Shaping a minibinder for a Yersinia tail fiber assembly protein

One valine in a loop of this putative tail fiber assembly protein from Yersinia offers its backbone as a hydrogen-bonding partner to a strand of an 86-residue minibinder. All structures and binding outcomes here are computed, and none comes from an experiment.

Target sequence: MTTYIYSAKNNAFFPVDYLDDYSHWDLSDAVEVSDGVAMEFMGGAPIGKVRAAGVDGHPCWTDKPPALPLSDDELASLARQYRDAFIVATDNMMVSDYSIDDIPLTSTQRTELTVTRAAYRSWPTLAGWPLIELPVIGESDKSRWLLIEAVNNGYVVPEWPPEFR

Starting binder: MDFKKLFRKLFKFARKQSKKGIEVVVEPPDGDKMKLRVKFKKGDSEQTFVLRISEKGLKISLINPDGEIDPKAAAAAIKSLFDFLR

The predicted pose of the binder on its target:
Amino acid sequence: MTTYIYSAKNNAFFPVDYLDDYSHWDLSDAVEVSDGVAMEFMGGAPIGKVRAAGVDGHPCWTDKPPALPLSDDELASLARQYRDAFIVATDNMMVSDYSIDDIPLTSTQRTELTVTRAAYRSWPTLAGWPLIELPVIGESDKSRWLLIEAVNNGYVVPEWPPEFR
Amino acid sequence: MDFKKLFRKLFKFARKQSKKGIEVVVEPPDGDKMKLRVKFKKGDSEQTFVLRISEKGLKISLINPDGEIDPKAAAAAIKSLFDFLR
Repeated sequence: MTTYIYSAKNNAFFPVDYLDDYSHWDLSDAVEVSDGVAMEFMGGAPIGKVRAAGVDGHPCWTDKPPALPLSDDELASLARQYRDAFIVATDNMMVSDYSIDDIPLTSTQRTELTVTRAAYRSWPTLAGWPLIELPVIGESDKSRWLLIEAVNNGYVVPEWPPEFR
Repeated sequence: MDFKKLFRKLFKFARKQSKKGIEVVVEPPDGDKMKLRVKFKKGDSEQTFVLRISEKGLKISLINPDGEIDPKAAAAAIKSLFDFLR
């Protein structure tokens, strides 16, 4: 059973079971692809390659466009800026009477806030830094309040590390 | 990870937001990522969420918003998304 179709025009795979929900997209060029082809080309690309539309309307791997090189120092500086953005966005939450909708943080929330900020502050000491992911916020139901509140204070969750590296 | 289940939940979410006048566009998957573009009816601001499917579940990033956005509206949208994808 075919799970996906591929549209060369959109360079994207569309789930067959939900095509009615994509009625605003022009899929007139789409072709059926085997599940093996879909799994290969939807997944991670080979080193130095990106997915592109082949001349036959099917997916293919092509050379990745060169990215502007960033020095190790520039990458470290960017990583520290992203770490600092979270710390800055949550600084006001550290005051003892901080409240959300007039309700003070619980002791569990205070611990989660403190532990998460500590993880961000120690992030540069981890192996592979700076090209490792930022510490996770909101992975569990207990930590989702912190991500939501940080965003409420203006935090924008970045994408890091860069995909080209 | 089950892309079919995720698609179903995301389209239901988009329809619920449309009833509130919030346009949500579900982009097709690209690798382990899916993008949701959320356009708030005040102004032309647009918020993009990147959903990543991993072995441990769904991660949500907030890519740079397009235009000015109310942080409270963005936080409420994220809360609604988390609640719907649970």

That valine, target Val157, pairs with binder Leu62. The binder's first helix rests on target Pro15, Tyr18 and Met42, its second helix covers target Ile148 and Val151, and its Arg52 and Lys59 form salt bridges with target Glu133. Each step alters the current lead, the best binder so far.

The first step, G31D, is predicted to be neutral and is set aside. In a binder loop, Gly31 only grazes target Met42, whereas aspartate makes a backbone hydrogen bond with it, as does binder Asp32. The added contacts bring no evident advantage.

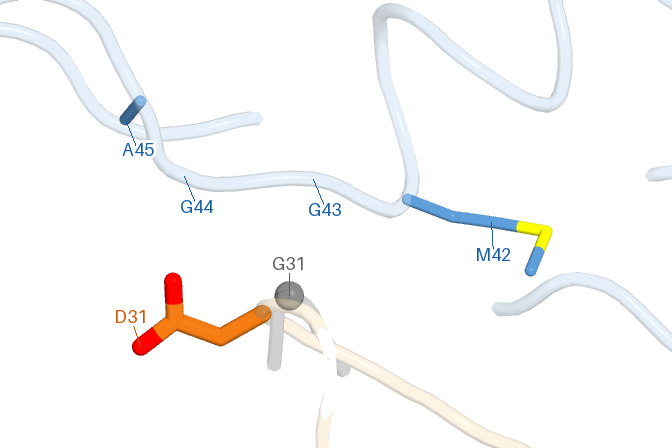
G31D beside target Met42 to Ala45, with the old residue gray, the new one orange and the target blue. The close-ups each come from a single predicted structure, whose polar contacts are dashed; the text counts only contacts that most of the models share.

P28V, in the same loop, gives a poorer predicted binder and is dropped. Proline nestles against target Ala12, Phe14, Tyr22 and Trp25, while valine meets Met42, Gly43 and Arg51 in a shifted pose. The rigid proline ring probably suits that aromatic cluster better.

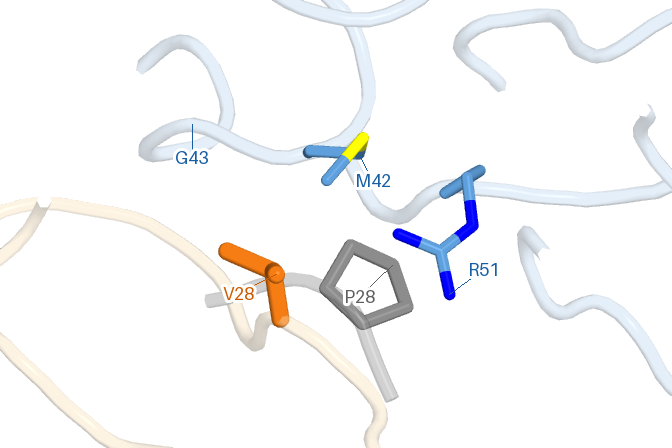
P28V with target Met42, Gly43 and Arg51, the old binder overlaid on the new pose.

F11V+K72I is predicted to be beneficial and becomes the current lead. In the first helix, Phe11 touches target Tyr18, Asp21 and Tyr22; valine keeps only Tyr18, which binder Arg15 now also reaches. Position 72, in the second helix, skims target Asn152 either way. A smaller residue at 11 may let the helix settle, though this step cannot separate the changes.

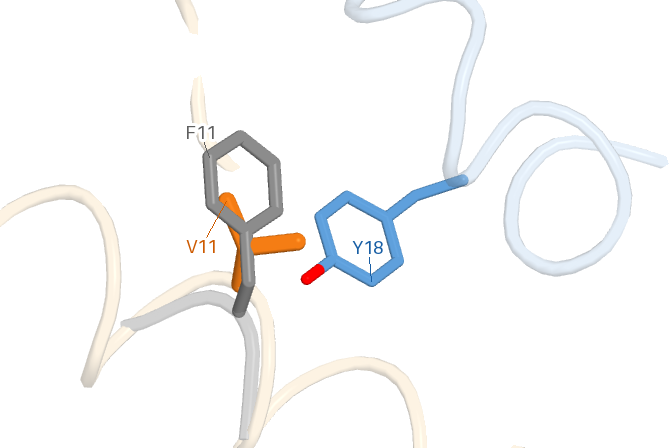
F11V with target Tyr18, the old binder overlaid on the new pose.

V25T+L62I leaves predicted binding about level and is not kept. Position 25, in the first strand, has no lasting target partner. Ile62 preserves the backbone bond and adds packing against target Val151, Val156 and Val157, but that extra hydrophobic contact yields no net gain.

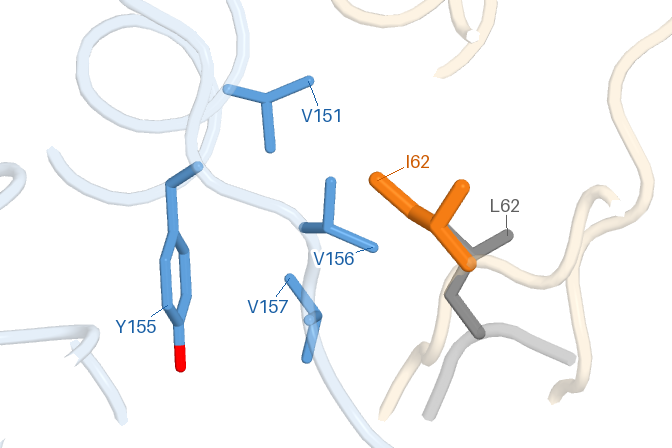
L62I with target Val151, Tyr155, Val156 and Val157.

With K59R+I78L, the modelled interface improves, and both changes are carried forward. In the current lead's model, Lys59 on the fourth strand merely brushes target Leu134 and Val136; arginine forms a salt bridge with Glu133 and a hydrogen bond to the Leu134 backbone. In the second helix, Leu78 extends isoleucine's contact with target Val151 to Leu147 and Ile148. Arginine's broad charged group, leucine's different branching, or both could be responsible.

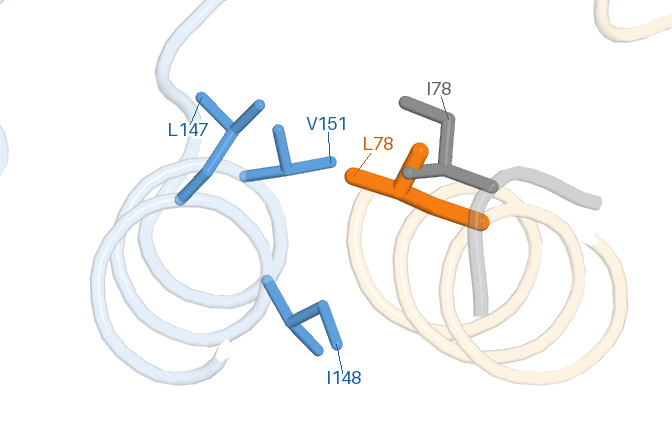
I78L with target Leu147, Ile148 and Val151.

L62P is predicted to be deleterious, so leucine stays. The backbone bond to target Val157 survives, but packing moves from Val156 to Val151, and binder Ser61 loses its packing against target Glu159. Proline's constrained backbone may distort this strand.

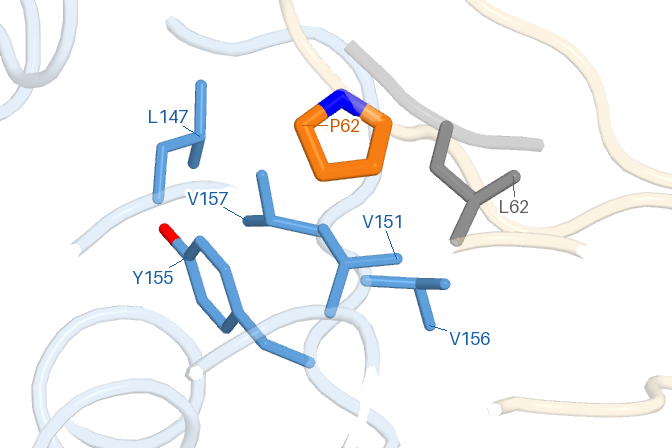
L62P with target Val151, Val156 and Val157.

V26I+F82I is neutral in the prediction and is not adopted. In the first strand, Val26 has a backbone hydrogen bond to target Tyr22, which Ile26 scarcely touches. In the second helix, Ile82 retains phenylalanine's contacts with target Arg144 and Ile148 but gives up Leu147. The changes could be individually harmless or could offset each other.

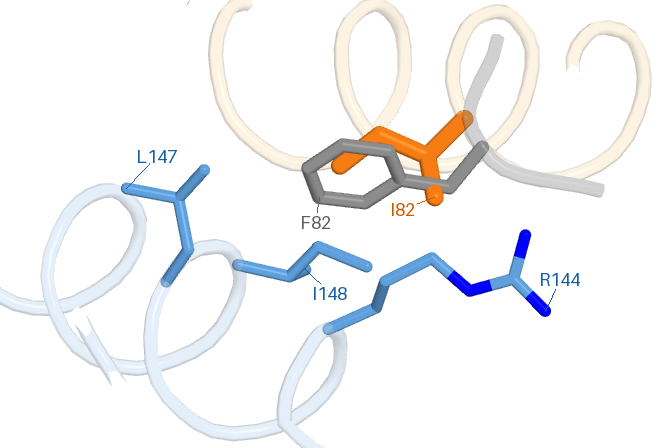
F82I with target Arg144, Leu147 and Ile148.

V25N+I72K makes neither a better nor a poorer predicted binder, and the current lead stands. Asn25 loses valine's faint contact with target His24, and position 72 still only skims target Asn152. Both positions seem peripheral.

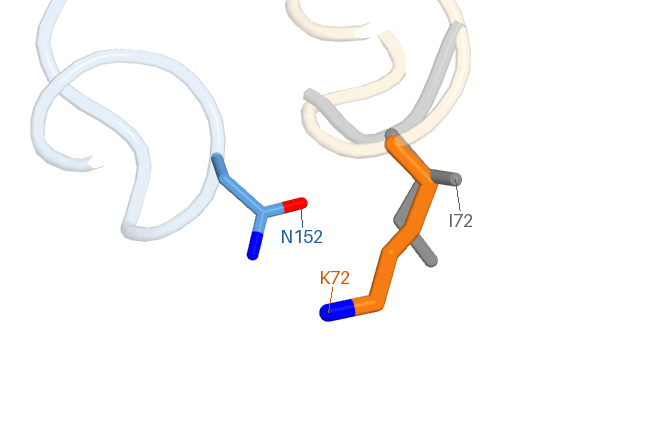
I72K with target Asn152.

K4Q+F7Y, in the first helix, is predicted to be neutral and is left behind. Both positions keep their packing against target Tyr4, while glutamine and tyrosine add hydrogen bonds to the backbones of target Ala38 and Phe13, respectively. Such bonds may only repay the cost of taking polar groups out of water.

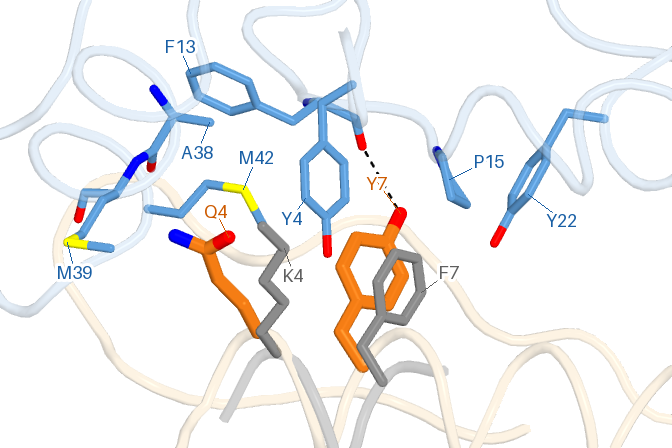
K4Q+F7Y with target Tyr4, Phe13, Pro15, Ala38 and Met42.

F82I alone gives a better predicted binder and becomes the current lead. Again isoleucine keeps target Arg144 and Ile148 and releases Leu147, while binder Val50 gains contact with target Glu159. A smaller side chain may seat the helix more comfortably. In hindsight, V26I probably masked this benefit.

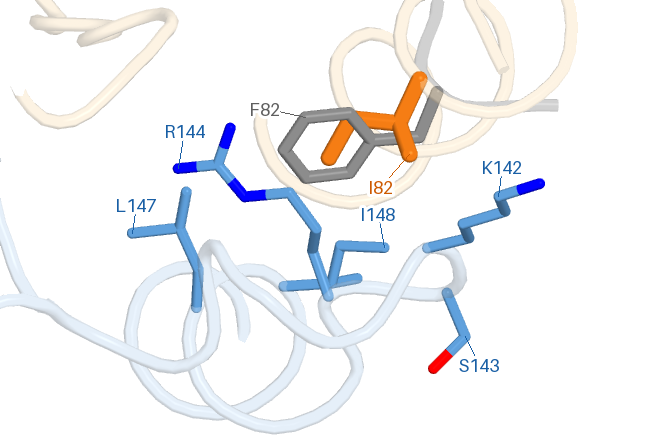
F82I with target Lys142, Arg144, Leu147 and Ile148.

I72K by itself is predicted to be neutral, so isoleucine remains. Neither residue does more than graze target Asn152. Since this reversal costs little, F11V is the likelier source of the earlier gain from F11V+K72I.

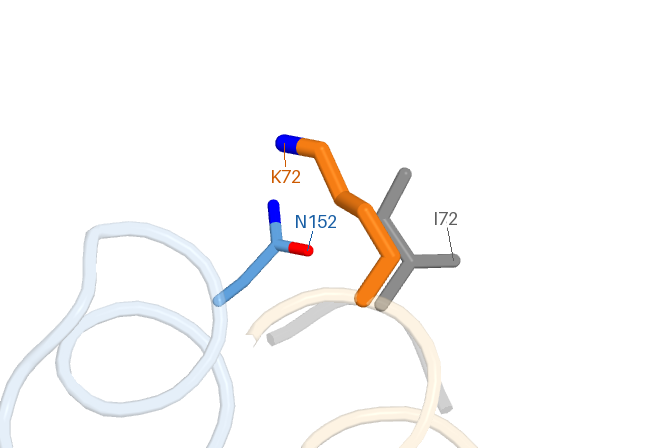
I72K beside target Asn152.

With V26I+R52V, the modelled interface deteriorates sharply, and the pair is discarded. Position 26 again loses its bond to target Tyr22, and valine on the third strand cannot replace Arg52's salt bridge with target Glu133. Binder Arg15 also stops packing against target Asp21. Both changes may contribute.

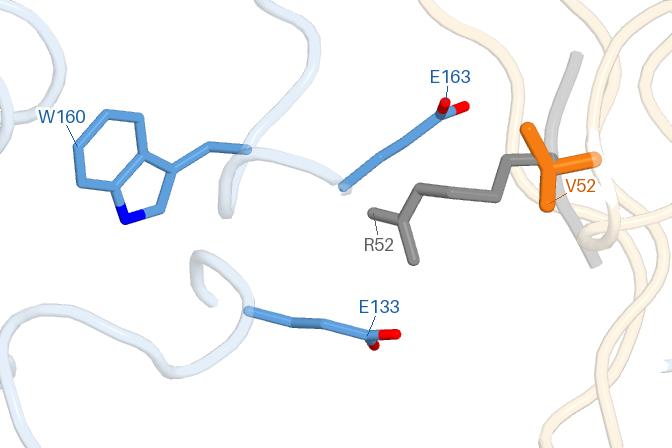
R52V with target Glu133, Trp160 and Glu163.

D32H+R52V is predicted to be deleterious and is rejected. Loop residue Asp32 lies against target Val50 and pairs with Lys64, whereas histidine only brushes Ala45. The bridge from Arg52 to target Glu133 disappears again. That shared loss suggests the arginine matters, although R52V is never tested alone.

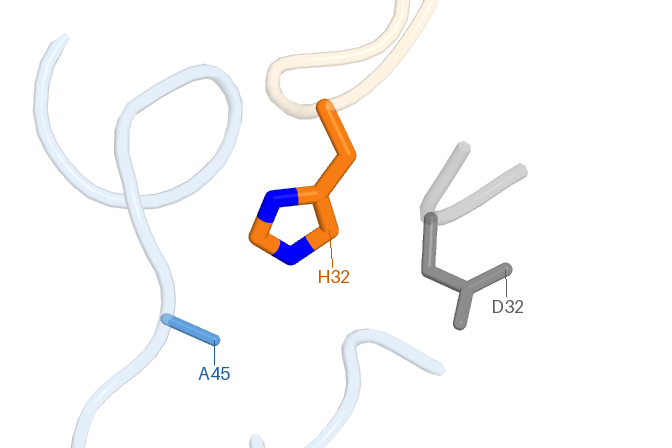
D32H with target Ala45, the old binder overlaid on the new pose.

R15K+R59V yields a far poorer predicted binder and is not kept. In the first helix, Arg15 lies against target Tyr18 and bridges to Asp20 and Asp21; lysine, despite its matching charge, hardly engages that patch. Val59 loses arginine's links to target Glu133 and Leu134, and the pose shifts. Arginine's reach and hydrogen bonding may matter at either position or both.

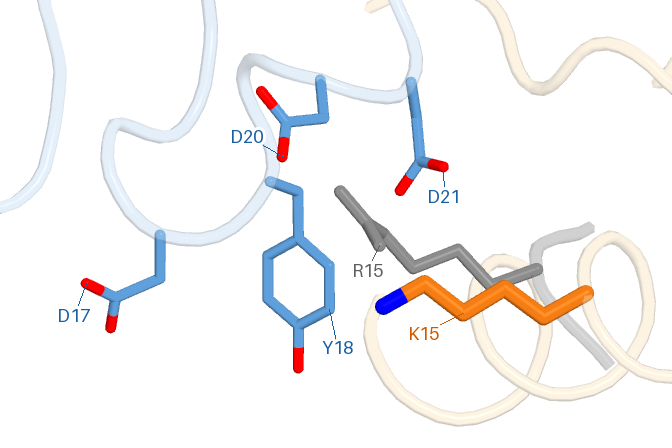
R15K with target Asp17, Tyr18, Asp20 and Asp21.

P29A+L62W comes out neutral in the prediction, leaving the current lead in place. Before the change, the backbones of binder Pro29 and Leu62 bond to target Arg51 and Val157, respectively. Afterward the pose is different, with alanine grazing target Met42 and tryptophan resting on target Leu75, Leu78 and Pro162. The tie therefore says little about whether tryptophan fits the original site.

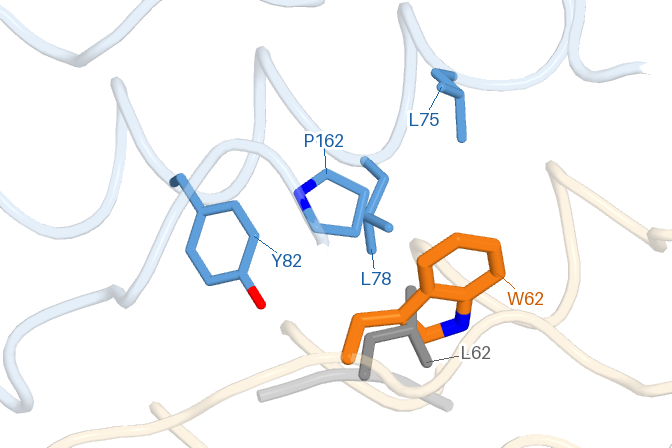
L62W with target Leu75, Leu78, Tyr82 and Pro162, the old binder overlaid on the new pose.

G31D, tried again on the current lead, is predicted to be strongly deleterious and is dropped. Gly31 now makes a backbone hydrogen bond to target Arg51, but the variant cannot be placed reliably, so its contacts offer no explanation. Since the same change was neutral at the start, the loop may now sit in a way that needs glycine's small size or flexibility.

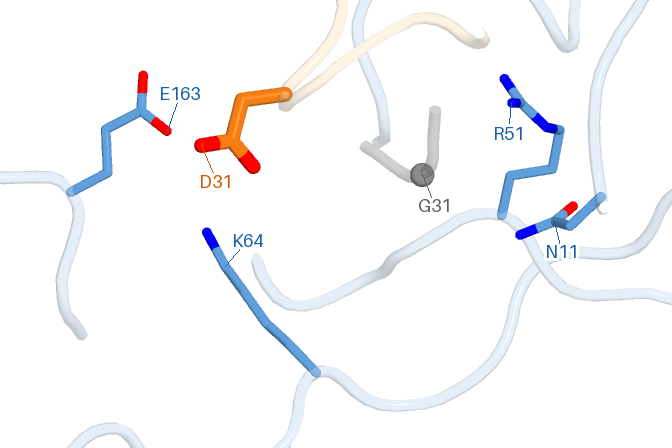
G31D with target Asn11, Arg51, Lys64 and Glu163, the variant overlaid on the earlier pose.

The best design overall carries F11V+K59R+K72I+I78L+F82I. It is a far better predicted binder than the start, with a confidently modelled interface.

Final binder: MDFKKLFRKLVKFARKQSKKGIEVVVEPPDGDKMKLRVKFKKGDSEQTFVLRISEKGLRISLINPDGEIDPIAAAAALKSLIDFLR

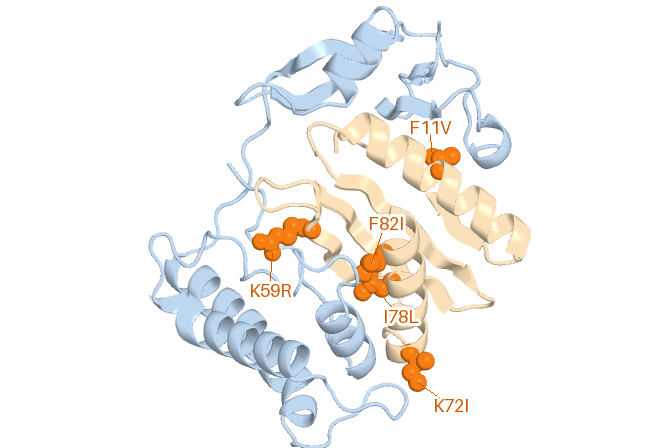
The final complex, with the target pale blue, the binder pale orange and side chains that differ from the start as orange spheres.

For this target, the predictions favor arginines facing the acidic patches: binder Arg15 at target Asp20 and Asp21, and binder Arg52 and Arg59 at target Glu133, though the evidence comes from paired changes. They favor moderately sized hydrophobic residues on the helices, with binder Val11 on target Tyr18, and binder Leu78 and Ile82 around target Ile148. In the binder's loop, they favor Pro28 against the target's aromatic cluster and, in the final setting, glycine at 31. Binder Val26 and Leu62 supply backbone bonds to target Tyr22 and Val157, while binder positions 25 and 72 appear tolerant. The models argue against proline at 62, against trading the arginines at 52 and 59 for valine, and against assuming that extra contacts make a better design.